# Mutations at the interface of an antibody Fv with a copper chaperone

An arginine just after the N terminus stands out in the site studied here, a largely acidic surface of a copper chaperone from *Alsobacter soli*. The target may be a single domain of that protein, and the binder was an antibody Fv. All structures and outcomes below were computed, and none was measured.

Target sequence: MRAYDLGPTGDRRGEKALEDALRASLPGDVPVGIDLQHGEVRVGSDADPQVLVFAIESAGYPVTSVEEIRS

Starting design: VH: QVQLQQPGTELVNPGASLKMSCKTSGYTFTRHRMHWVKQTPGQGLEWIGAIRPYDGTTSYSQKFKGKATLTTDTSSSTAYMQLSSLTSEDSAVYYCARKKLPGLAYWGQGTSVTVSS VL: QIVLTQSPSSLAVSVGEKVTLSCKSSQSLSYSFGPYNYLAWYQQKSGRSPKLLLHWASIRASGVPDRFTGSGSGTDFTLTISSVKAEDLAVYYCQQTLDGDLTFGGGTKLEIK

Residues are numbered sequentially along each chain. Binder residues are marked VH or VL, and unmarked residues belong to the target.

In the starting model, VL Tyr31 and the backbone of VL Leu98 hydrogen-bonded to that arginine, Arg2. CDR-L1 covered the loop and helix from Asp46 to Gln50, while CDR-H3 ran beside Val63 to Glu67, along the last strand. VH Arg33 and VH Arg52 formed salt bridges with Glu40, and VL Asp99 and VL Asp101 did so with Arg70.

## 1. VL Phe33Asn/Tyr38Asp/Leu98Lys

In this variant, predicted recognition of the target was better than in the starting design. In CDR-L1, VL Asn33 hydrogen-bonded to the Asp48 backbone, where phenylalanine had made no lasting contact. VL Asp38 exchanged the tyrosine's contacts with Asp48, Pro49 and Gln50 for a salt bridge to Arg2, and VL Lys98 in CDR-L3 kept the backbone bond to Arg2. No single mutation could be credited, and all three were carried forward.

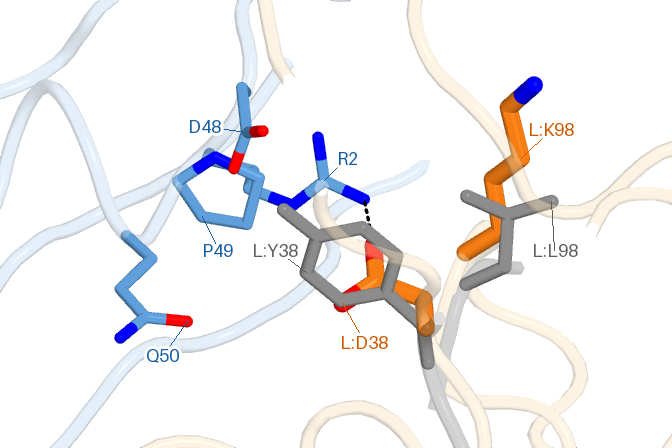
VL Tyr38Asp/Leu98Lys beside Arg2, Asp48, Pro49 and Gln50, with old side chains gray, new ones orange and target residues blue. The close-ups each come from a single predicted structure, whose polar contacts are dashed; the text counts only contacts that most of the models share.

## 2. VL Leu102Val

Versus the best design so far, VL Leu102Val was predicted to be the weaker binder. The CDR-L3 leucine had rested against Glu68, which the shorter valine apparently could not reach. CDR-H3 also lost its salt bridge to Glu68 and its contact with Val63, and the mutation was dropped.

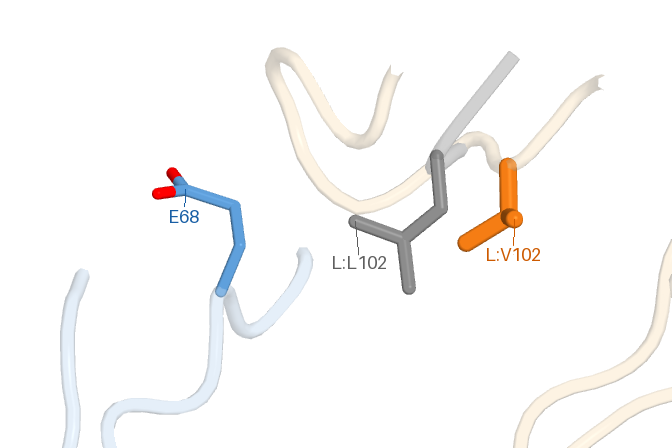
VL Leu102Val shown with Glu68.

## 3. VH Leu101Thr

This variant, set against the best design so far, was a much weaker binder in the prediction. In CDR-H3, the leucine had lain against Val63 while its main chain paired with those of Thr64 and Val66. Threonine kept only the Thr64 bond. A short, polar, β-branched side chain probably provided too little hydrophobic contact to hold the loop against the strand, and leucine was retained.

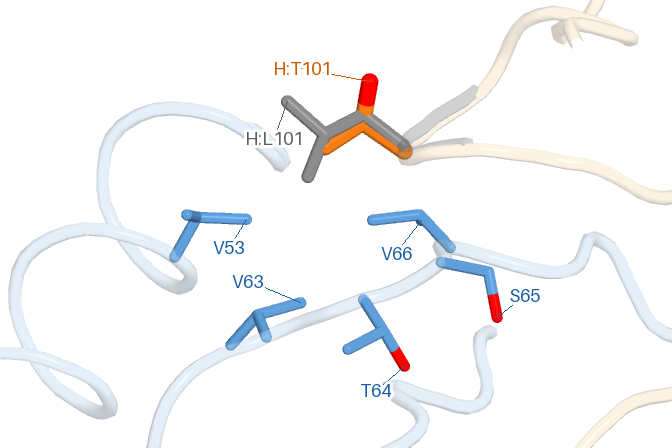
VH Leu101Thr with Val53 and Val63 to Val66.

## 4. VL Ile59Pro

With VL Ile59Pro, modelled recognition was poorer, and the mutation was not kept. The CDR-L2 isoleucine had only grazed Gln50, and proline made no persistent contact. So small a change does not explain the result, although proline may have constrained the loop.

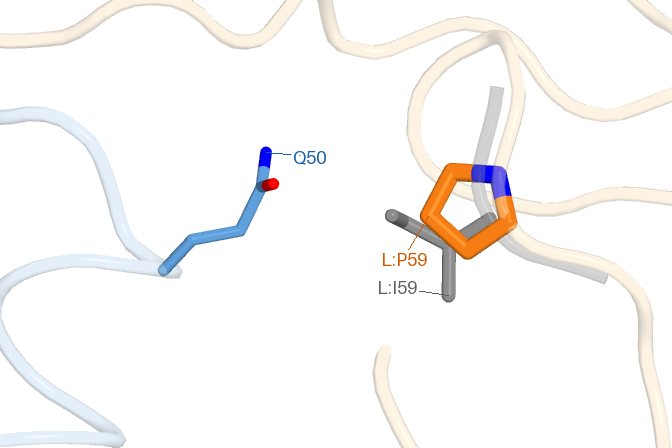
VL Ile59Pro near Gln50.

## 5. VL Gly34Lys

Compared with the best design so far, VL Gly34Lys was expected to bind more weakly. Like glycine, lysine only brushed Asp48, and it formed no salt bridge. The neighbouring VL Asn33 and VL Tyr36 lost their hydrogen bonds to that residue, suggesting that CDR-L1 needed the flexibility of glycine, which stayed in place.

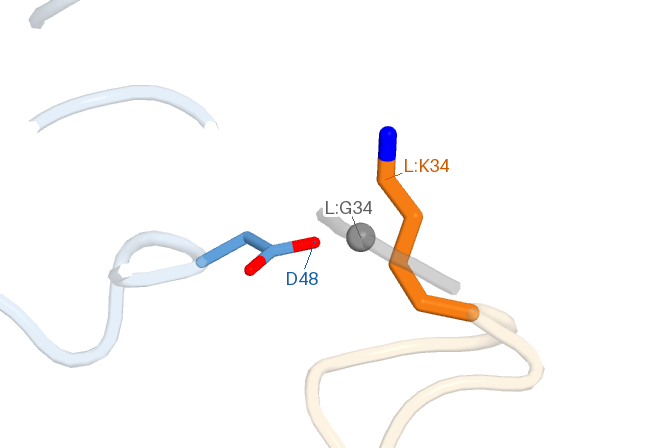
VL Gly34Lys beside Asp48, with the old binder laid onto the new pose.

## 6. VH Phe29Leu with VL Asp38Tyr/Lys98Leu

This combination was computed to bind much more weakly than the best design so far and was discarded. VL Tyr38 regained its original contacts with Asp48 to Gln50 at the expense of the Arg2 salt bridge, and VL Leu98 lacked the backbone bond to Arg2. VH Arg33 also switched its salt bridge from Glu40 to Glu67. Neither residue at VH position 29 engaged the target, but an indirect effect on CDR-H1 could not be separated from the two reversions.

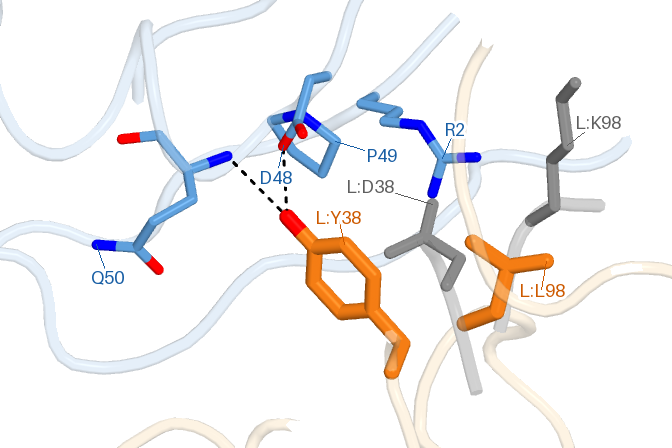
VL Asp38Tyr/Lys98Leu with Arg2, Asp48, Pro49 and Gln50.

## 7. VL Leu102Pro

In the VL Leu102Pro variant, predicted recognition was poorer. Proline gave up the contact with Glu68 and came only marginally within reach of Arg70, while CDR-L1 and CDR-L2 lost contacts at Asp48 and Pro49. As with valine, a compact side chain seemed unable to replace the longer leucine, which was kept.

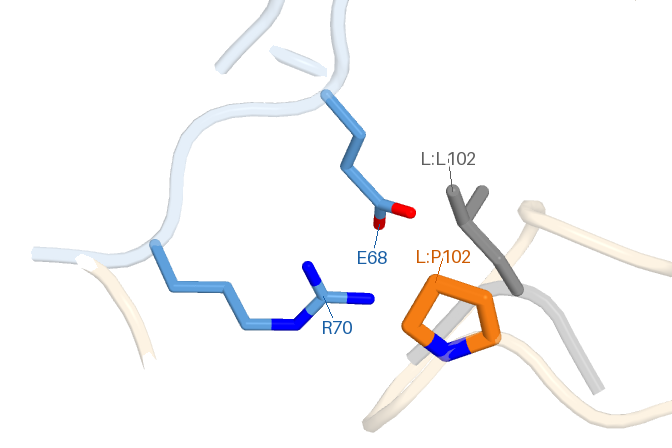
VL Leu102Pro with Glu68 and Arg70.

## 8. VL Tyr31His

Versus the best design so far, VL Tyr31His was predicted to be an equally good binder. Histidine lost the tyrosine's hydrogen bond to Arg2 but made one to the Asp46 backbone, and it still covered Ala47 to Pro49. Either polar aromatic ring appeared to suit this part of CDR-L1, and tyrosine remained.

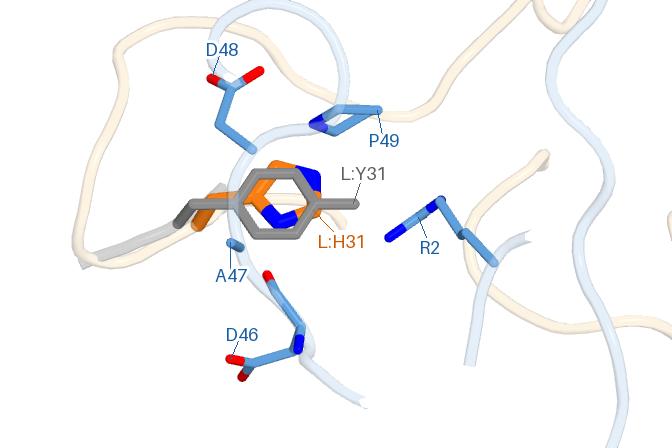
VL Tyr31His with Arg2 and Asp46 to Pro49.

## 9. VL Gly100Leu

This variant, set against the best design so far, was a stronger binder in the model. Glycine in CDR-L3 had scarcely reached Glu68 and Arg70, whereas leucine lay against both and against Ile69. It probably filled vacant space at the end of the strand, where even the charged side chains offer aliphatic surface. Although VH Arg33 lost its own contact with Ile69, the mutation was carried forward.

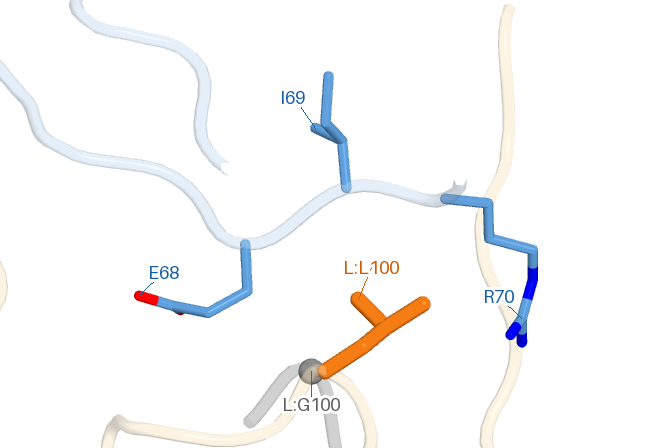
VL Gly100Leu with Glu68, Ile69 and Arg70.

## 10. VL Thr97Ser

With VL Thr97Ser, computed recognition was much poorer. The backbone hydrogen bond from this CDR-L3 residue to Arg2 disappeared, leaving only a glancing contact with Glu68. The bond from VL Tyr31 to Arg2 and the salt bridge from VH Lys99 to Glu68 were also lost. The threonine's methyl group may have helped to position the loop, and threonine was retained.

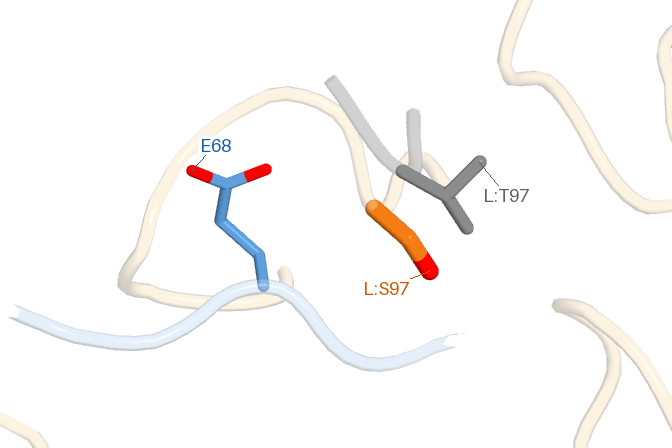
VL Thr97Ser near Glu68.

## 11. VH Lys100Glu

Compared with the best design so far, VH Lys100Glu was expected to bind about equally well and was not adopted. Both side chains merely skirted Thr64. Charge reversal was presumably tolerated because this CDR-H3 position had no charged partner on the target.

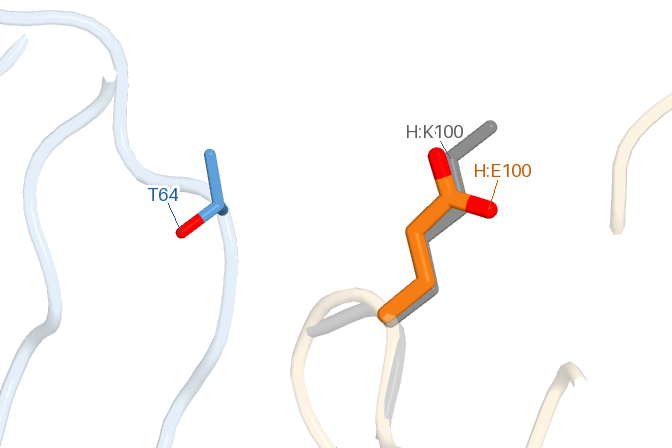
VH Lys100Glu beside Thr64.

## 12. VH Leu101Met with VL Gly34Phe/Tyr36Phe

This variant was predicted to be a far weaker binder than the best design so far and was set aside. The mutations affected the CDR-H3 contact with Val63 and the CDR-L1 contacts around Asp48 and Gln50. The complex could not be modelled reliably, so the new contacts were unknown and no individual mutation could be blamed.

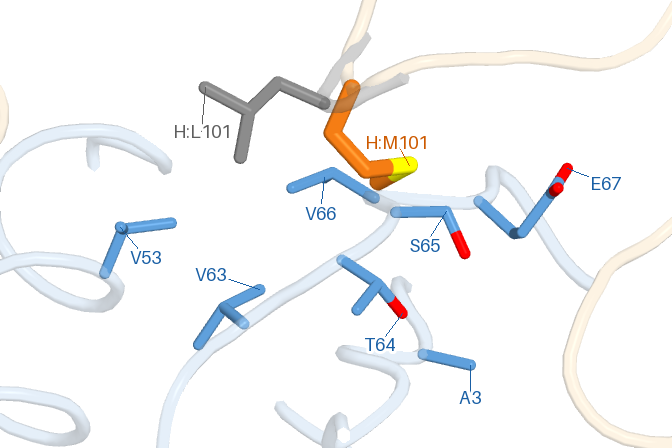
VH Leu101Met with Ala3, Val53 and Val63 to Glu67, the variant laid onto the earlier design's pose.

## 13. VL Tyr36Ser

In the VL Tyr36Ser variant, predicted recognition was better. The CDR-L1 tyrosine had leaned on Asp48 and Gln50. Serine preserved the backbone bond to Asp48, added hydrogen bonds to Asp48 and Gln50, and contacted Pro49. A small hydroxyl side chain seemed to fit the polar start of the helix more closely than a ring, and the mutation was carried forward.

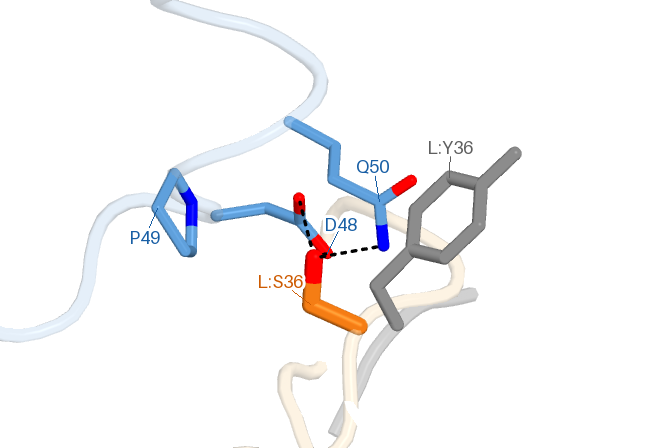
VL Tyr36Ser with Asp48, Pro49 and Gln50.

## 14. VL Ser36Arg

Versus the best design so far, VL Ser36Arg was predicted to be the weaker binder by a wide margin. Arginine kept the backbone bond to Asp48 and a hydrogen bond to Gln50, but lost the side-chain bond to Asp48 and the contact with Pro49. No salt bridge formed despite the opposite charges. Size probably mattered more than charge here, and serine was kept.

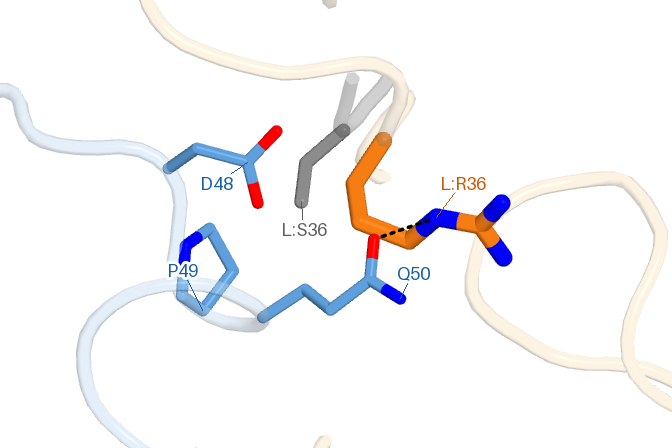
VL Ser36Arg with Asp48, Pro49 and Gln50.

## 15. VH Arg31Gln

This variant, set against the best design so far, was an equivalent binder in the prediction. The CDR-H1 arginine had hydrogen-bonded to the Leu6 backbone, whereas glutamine only lightly touched Asp5 and Pro8. That bond apparently contributed little, and the mutation was not adopted.

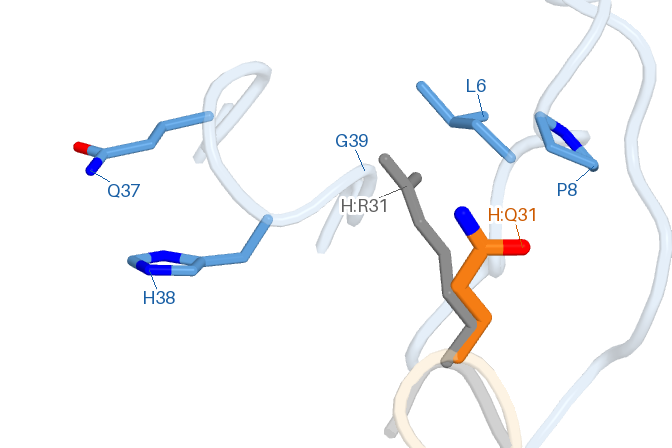
VH Arg31Gln with Leu6, Pro8 and Gln37 to Gly39.

## 16. VH Leu101Pro

With VH Leu101Pro, modelled recognition was poorer, so leucine stayed. Proline, which has no backbone NH, sat against Thr64 to Val66 without the main-chain hydrogen bonds or the Val63 contact. VH Lys99 also lost its salt bridge to Glu67. As with threonine, disturbed pairing with the strand was a plausible cause, though the contacts did not explain why proline cost less.

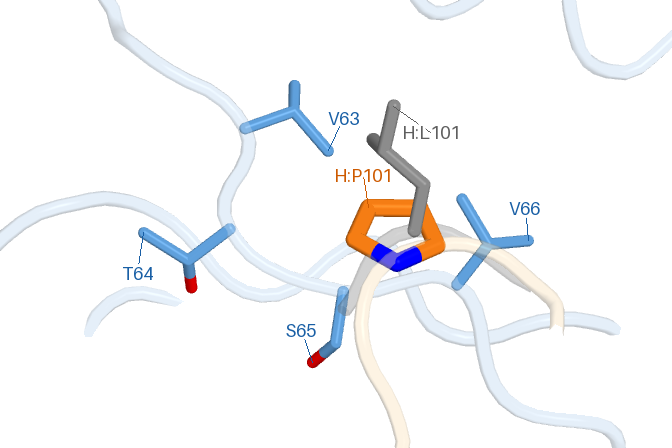
VH Leu101Pro with Val63 to Val66.

## 17. VL Asp38Asn

Compared with the best design so far, VL Asp38Asn was expected to bind equally well. Asparagine gave up the Arg2 salt bridge and made only faint contact with Arg2 and Pro49, while VL Asn33 gained a hydrogen bond to the Asp46 backbone. The charge therefore seemed dispensable, and a small polar residue sufficient. Aspartate remained.

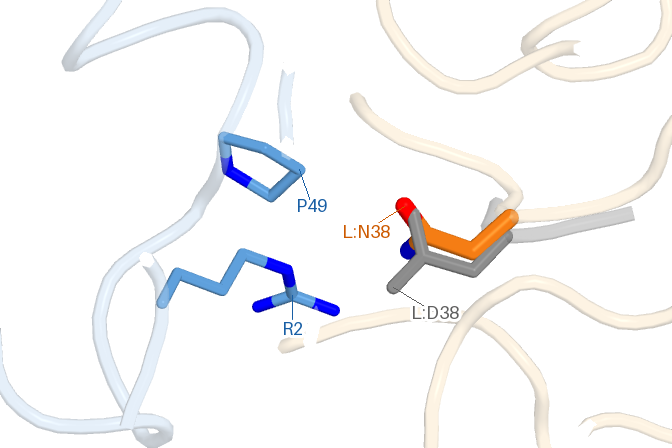
VL Asp38Asn with Arg2 and Pro49.

## 18. VH Lys99His

This variant was computed to be a weaker binder than the best design so far and was dropped. The CDR-H3 lysine had formed salt bridges with Glu67 and Glu68 and a hydrogen bond to the Val66 backbone. Histidine, shorter and mostly neutral, simply rested against Glu67. New main-chain bonds from VH Lys100 to Ser65 and Val66 apparently did not compensate.

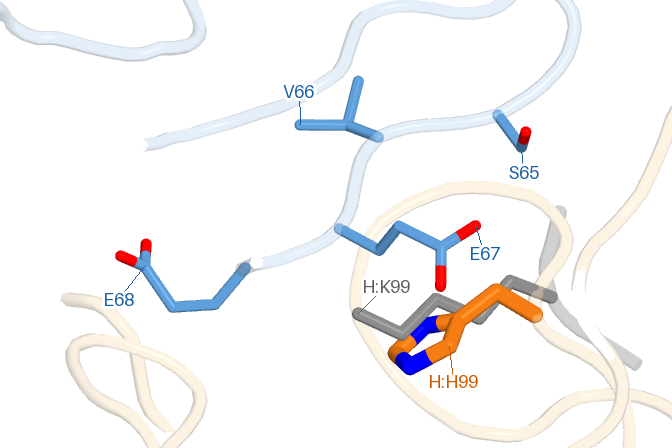
VH Lys99His with Ser65 to Glu68.

## The final design and the preferences of the target

The best design overall was variant 13, which carried VL Phe33Asn/Tyr36Ser/Tyr38Asp/Leu98Lys/Gly100Leu and an unchanged VH. It was predicted to bind far better than the starting design, and its interface was modelled with confidence.

Final design: VH: QVQLQQPGTELVNPGASLKMSCKTSGYTFTRHRMHWVKQTPGQGLEWIGAIRPYDGTTSYSQKFKGKATLTTDTSSSTAYMQLSSLTSEDSAVYYCARKKLPGLAYWGQGTSVTVSS VL: QIVLTQSPSSLAVSVGEKVTLSCKSSQSLSYSNGPSNDLAWYQQKSGRSPKLLLHWASIRASGVPDRFTGSGSGTDFTLTISSVKAEDLAVYYCQQTKDLDLTFGGGTKLEIK

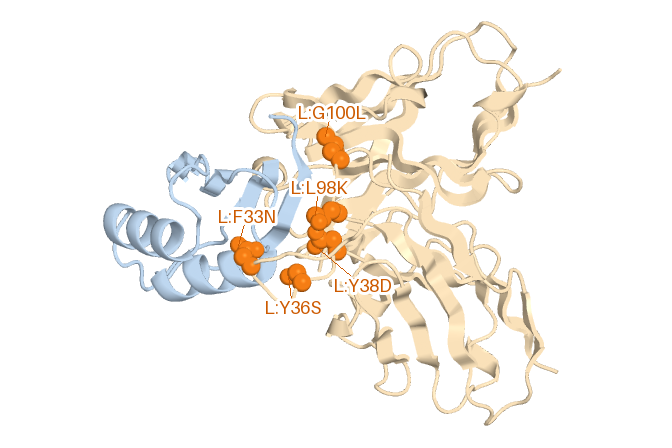
The whole final complex, with the target pale blue, the binder pale orange and the side chains that differ from the start as orange spheres.

Along the target's last strand, the predictions favored VH Leu101, with its side chain against Val63 and its backbone paired with Thr64 and Val66. They also favored a long cation, VH Lys99, at Glu67 and Glu68, and leucines at VL positions 100 and 102 to cover Glu68 to Arg70. The shorter replacements tried at VH positions 99 and 101 and VL position 102 all lowered predicted binding.

Around Arg2 and Asp46 to Gln50, the predictions favored close hydrogen bonding, with threonine at VL position 97, serine at 36, a small polar residue at 38 and a polar aromatic ring at 31. VL Asn33 and VL Lys98 belonged to this network, but were never tested alone. VH positions 31 and 100 tolerated the changes tried. The models argued against long basic side chains at VL positions 34 and 36, despite the nearby Asp48, and against proline at VH position 101 or VL positions 59 and 102.